Client: The target is a HEAT repeat domain-containing protein from Dictyoglomus: MRNELVEVFVKYGKSIIPILIERLKEEDLEIKSSTIIALGRIGDKSVVPHIVEVLNNHEELAVVCAGALAKIGDKSALCQTSYNIRIKFYRTSFYARKDKKAS

The starting nanobody, numbered sequentially along its chain, is: QVQLQESGGGLVQPGGSLRLSCTASESNAPLLLMGWYRQISGKERELVARINLRTDRIDYSDSVKGRFTITRDNTKNTVYLQMNSLKRGDTAVYYCNAYRLEDGRMRGIWGQGTQVTVSS

This is the structural model for those sequences.
Amino acid sequence: MRNELVEVFVKYGKSIIPILIERLKEEDLEIKSSTIIALGRIGDKSVVPHIVEVLNNHEELAVVCAGALAKIGDKSALCQTSYNIRIKFYRTSFYARKDKKAS
Amino acid sequence: QVQLQESGGGLVQPGGSLRLSCTASESNAPLLLMGWYRQISGKERELVARINLRTDRIDYSDSVKGRFTITRDNTKNTVYLQMNSLKRGDTAVYYCNAYRLEDGRMRGIWGQGTQVTVSS
């Protein structure tokens, strides 16, 4: 279901971007995450400021945001994001490594 | 796979207090966030309180700041929502919620919901 919805959004392309930007305002982080993934796959640079805003306000979505920005290919936003993401990647990688060892 | 077991809730008079608890079932996958959303009748589900389990950063909605406190038990997969100075506008179904990162995607897990009714 969730993967199917992202695929539908990507199929519509740039025309659905205004709707996706409204979806970014949803408080459910799964909805934000799937929306960011769809925006990254559509690849329109006009959404970069919106993704950066989510990254700045929701550190827990940093990996998802970085992936989307990389797919869009905006070098300036990616450089700024890479600095912030390296700090957040350290925290995420630490917990993920610890959990794999514990299992 | 992960299931959330909620407890607490009920009927209370304005100005009263309630404490909700939520325990995540055992899982090999790490949880990143746990917290509470609520759905007031006729409205969309809204954030109440959420804690980042990696950093202990807490986010509250403006409507509950200063009245509600979210805490965690570090020895259990349990979070608590202490609700003080309850108002009739706090009447809602309260959903425990957790998120995990799965294959680069944020995945949400939701409890069954607990009714909180503030009425005189």

Consultant: All structures and binding effects discussed here are computed, and none has been measured.

Client: What do the binder changes T55→I in CDR2 and M106→L in CDR3 do?

Consultant: The variant is a poorer predicted binder. Neither it nor the starting design has a reliable pose, so contacts cannot explain the drop.

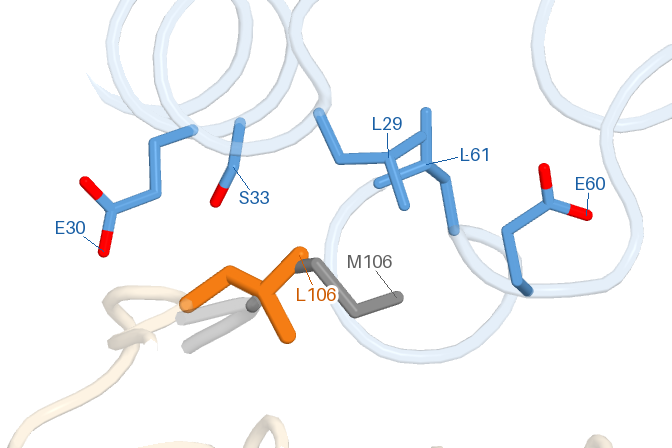
M106→L near target L29, S33, E60 and L61, with the old side chain gray, the new one orange and target residues blue. The close-ups each come from a single predicted structure, whose polar contacts are dashed; the description keeps to bonds found in a majority of the models.

Client: What about D59→R in CDR2?

Consultant: It ranks higher and becomes the parent sequence, the design that further changes build on. A defined pose appears, with R59 hydrogen bonding to the backbone of target N57. Replacing a negative charge with a positive one plausibly suits this acidic part of the target.

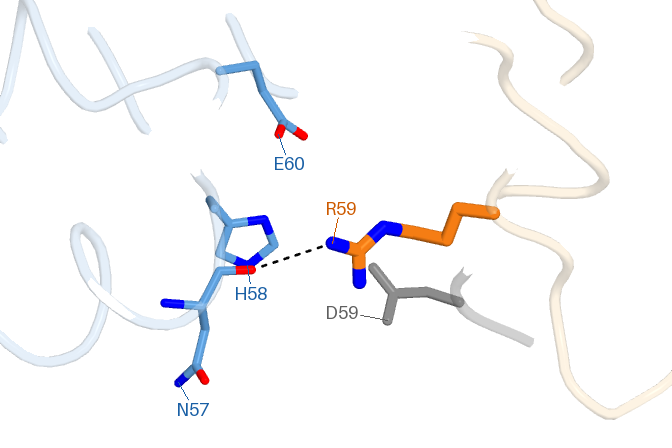
D59→R with target N57, H58 and E60.

Client: And L33→E in CDR1 with R107→N in CDR3?

Consultant: That ranks far lower, with no dependable pose. In the parent sequence, L33 rests against target E60, while R107 touches target R2, hydrogen bonds to N3 and forms a salt bridge with E30. Placing an acid beside E60 or losing that bridge could each be costly.

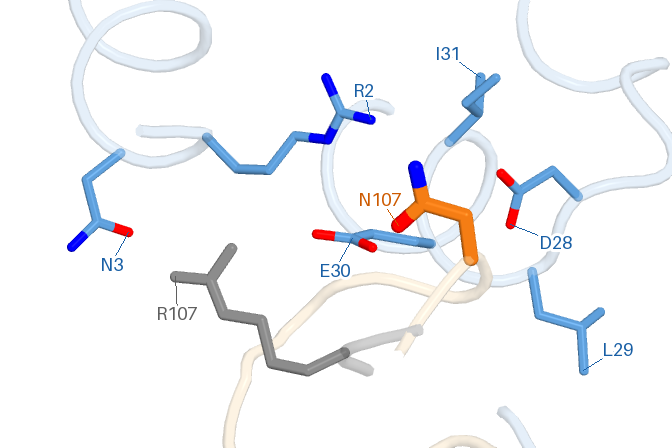
R107→N, laid onto the earlier pose, with target R2, N3 and E30.

Client: How does M106→N fare?

Consultant: It is a much poorer predicted binder. M106 nestles against target L29, E60 and L61, and its backbone hydrogen bonds to S33. Short, polar asparagine probably cannot fill that partly hydrophobic site, and the pose becomes uncertain.

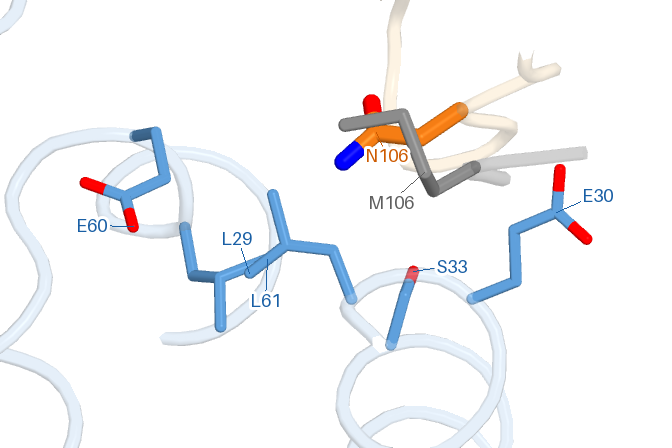
M106→N with target L29, S33, E60 and L61.

Client: What happens with R105→E in CDR3?

Consultant: The variant ranks lower and has no trustworthy pose. R105 hydrogen bonds to target N3 and lies against I37. Glutamate has less reach and adds negative charge near an acidic surface, either of which may matter.

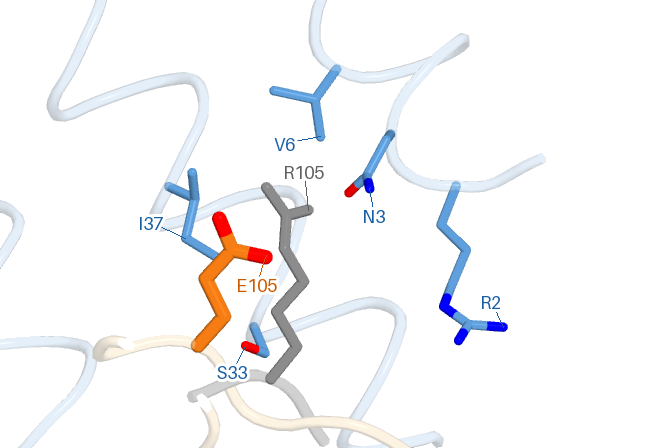
R105→E with target R2, N3 and I37.

Client: Suppose M106→I comes with G108→S, also in CDR3?

Consultant: The ranking falls sharply, and the pose is again unresolved. Branched isoleucine may fit poorly where flexible methionine meets target L29 and L61. Serine may instead disturb the backbone hydrogen bond from G108 to target E30. The two effects cannot be separated.

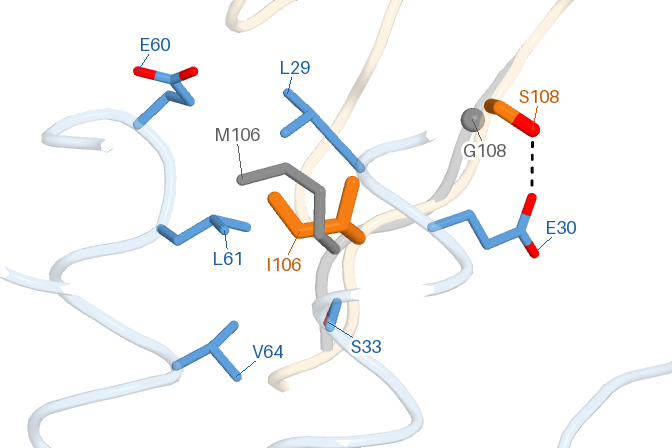
M106→I and G108→S with target L29, E30, S33 and L61.

Client: And G108→S with Y99→H in CDR3?

Consultant: This is also a far poorer predicted binder, without a settled pose. Y99 hydrogen bonds to target D28 and the backbone of L29, and leans on L29. Histidine may be too short to do the same, though serine at 108 could also be responsible.

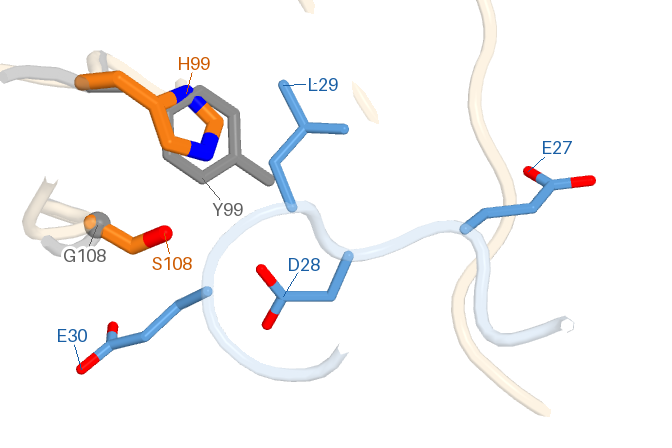
Y99→H and G108→S, laid onto the earlier pose, with target D28, L29 and E30.

Client: What does Y99→E do alone?

Consultant: It ranks much lower, and no clear pose remains. Glutamate removes the ring that covers target L29 and would bring a like charge toward D28. This suggests the tyrosine matters in its own right.

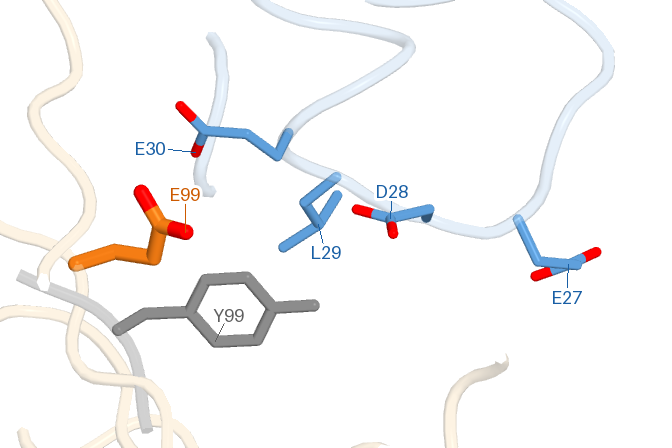
Y99→E with target E27, D28, L29 and E30.

Client: How about L32→R in CDR1 with N52→S in CDR2?

Consultant: The pair gives a better predicted binder, and both carry forward. L32 has no stable contact, whereas R32 grazes target E60. S52 gives up the faint contact N52 makes with target E59.

The pose also shifts. Binder L33 now meets target L29, and binder R50 hydrogen bonds to the backbone of E27. Framework L47 trades its backbone hydrogen bond to E27 for packing. The gain may come from this reseating, but neither change can be credited alone.

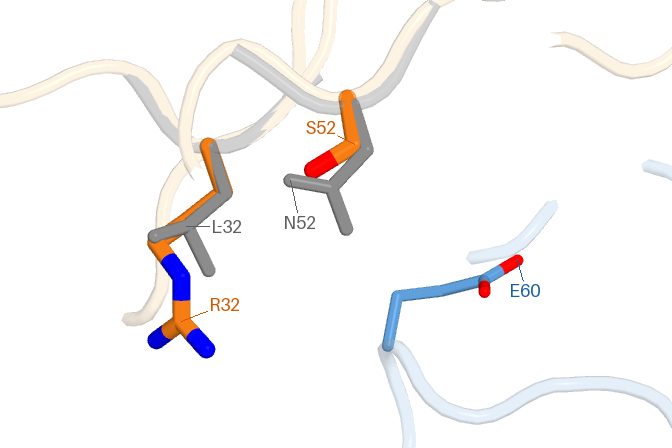
L32→R and N52→S beside target E60, with the old binder laid onto the new pose.

Client: What of R50→N and R57→K, both in CDR2?

Consultant: Together they rank lower. R50 forms salt bridges with target E27 and E60, bonds to the E27 backbone and touches L29, while N50 holds no lasting contact. K57 only brushes target E59, where R57 makes a salt bridge. The pose moves, adding contacts from binder L47 to target E27 and binder L101 to target V63, but these apparently do not compensate.

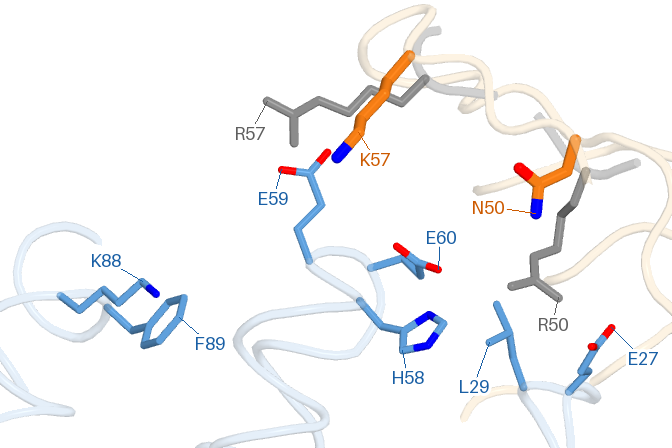
R50→N and R57→K with target E27, L29, E59 and E60.

Client: And R57→T by itself?

Consultant: It ranks about level, so the parent sequence stays. Threonine replaces the salt bridge and packing on target E59 with a hydrogen bond. Position 57 therefore seems not to need a charge, which points to R50 as the likelier loss in the previous variant.

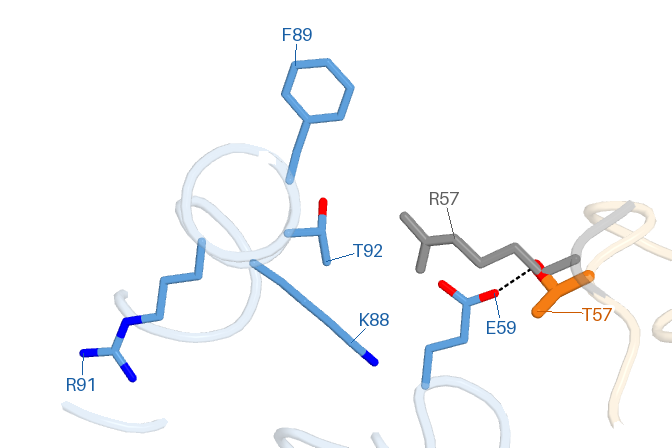
R57→T with target E59, K88 and F89.

Client: What does M106→L do on its own?

Consultant: It makes a poorer predicted binder. Leucine keeps the contacts with target L29 and L61 and the backbone bond to S33, but no longer packs against S33 or E60. Binder R50 also loses its hydrogen bond and salt bridge to target E27. Methionine's length and flexibility seem to count, beyond its being hydrophobic.

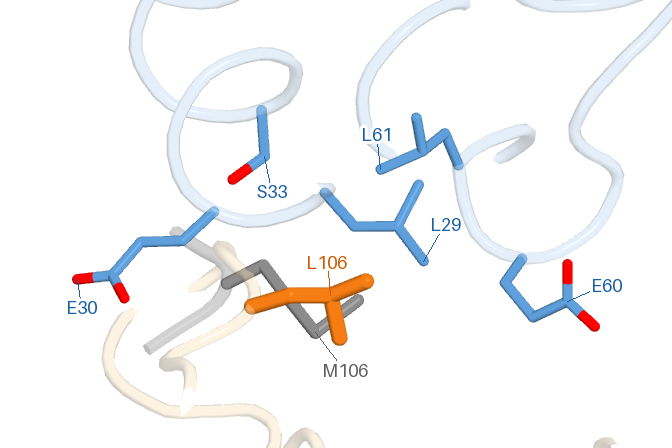
M106→L with target L29, S33, E60 and L61.

Client: How does L33→A compare?

Consultant: This variant ranks higher and is the new parent sequence. Alanine only skims target L29 and E60, which leucine presses against. However, binder S52 gains a hydrogen bond to target E59 and contact with E60, and binder T55 settles against E59. The smaller side chain may let CDR2 draw closer.

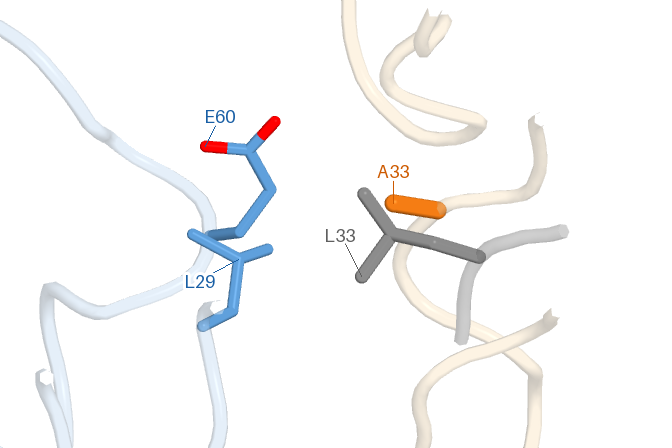
L33→A with target L29 and E60.

Client: What about P30→N in CDR1 with R107→Y?

Consultant: The result is a better predicted binder, and both changes are kept. Position 30 has no persistent contact before or after. R107 by now sits against the like-charged target R2, and tyrosine keeps that contact without the repulsion. Elsewhere, binder R32 packs against target E60 and binder Y99 against D28, although binder R105 comes near R2's charge. Relief at 107 is a plausible cause, but an effect of N30 on its loop cannot be excluded.

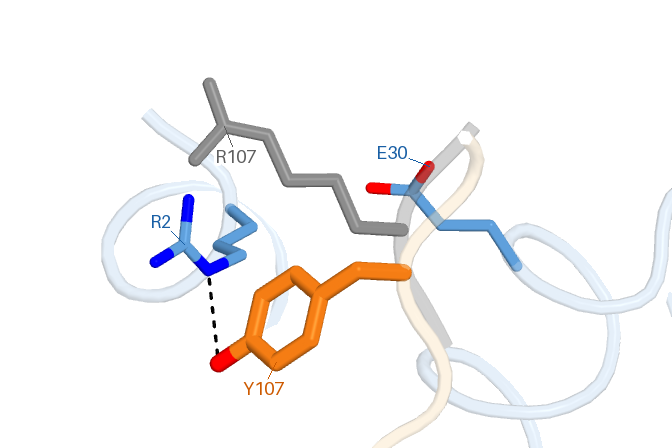
R107→Y with target R2 and E30.

Client: What if R32→L and R59→D restore the starting residues?

Consultant: That ranks lower, even though binder R105 is no longer close to target R2's charge. L32 still lies against target E60. R59 packs on target E27 and H58 and forms a salt bridge with E27, whereas D59 has only a glancing contact with H58. Position 59 is the likelier cause, in keeping with the earlier gain from D59→R alone.

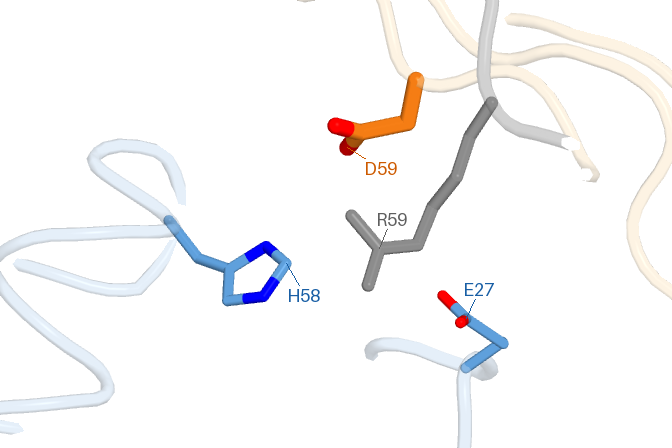
R59→D with target E27 and H58.

Client: And R57→P with G108→E?

Consultant: It is a far poorer predicted binder. Proline loses the salt bridge to target E59, scarcely reaching it, and may constrain CDR2. E108 keeps the backbone bond to target E30, packs against it and gains a salt bridge with R2, but sits near the negative charges of D28 and E30. The pose shifts, and although binder M106 gains contact with E30, framework Y37 loses its hold on target E27 and D28. Either change could drive the decline.

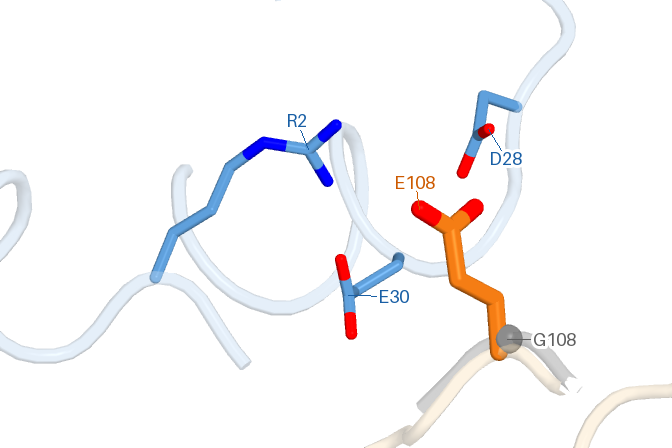
G108→E with target R2, D28 and E30, the old binder laid onto the new pose.

Client: Which design is best overall?

Consultant: The one carrying P30→N, L32→R, L33→A, N52→S, D59→R and R107→Y. It ranks far higher than the start and has a confidently predicted interface: QVQLQESGGGLVQPGGSLRLSCTASESNANLRAMGWYRQISGKERELVARISLRTDRIRYSDSVKGRFTITRDNTKNTVYLQMNSLKRGDTAVYYCNAYRLEDGRMYGIWGQGTQVTVSS

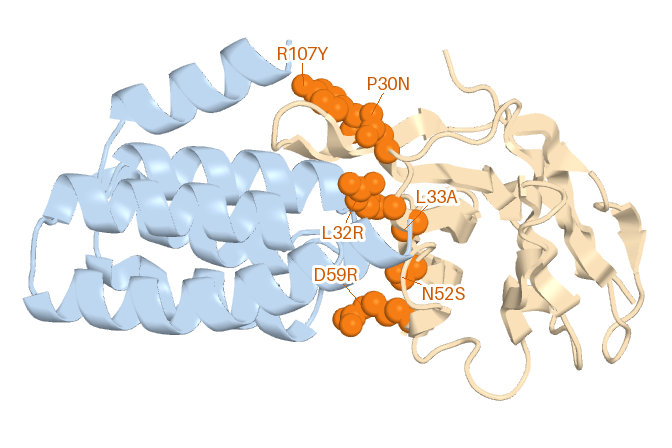
The whole final complex, with the target pale blue, the binder pale orange and side chains that differ from the start as orange spheres.

Client: So what does this target want from a binder?

Consultant: The predictions favor positive and hydrogen-bonding side chains facing its acidic loops. Binder R50 and R59 pair with target E27, supported by framework Y37 and L47. Binder S52, T55 and R57 engage target E59, with threonine serving about as well at 57. A small residue at binder 33 appears to leave room for this.

In CDR3, they favor tyrosine at 99 against target D28 and L29, and methionine at 106 against L29, E60 and L61. Arginine is preferred to glutamate at 105, by target I37. Tyrosine at 107 beside target R2 and glycine at 108 bonding to E30 also look suitable, though both are tested only in paired changes.

The predictions argue against acidic residues at binder 59, 99 and 105, and against replacing M106, even with leucine. More tentatively, avoid losing R50 or adding a side chain at 108.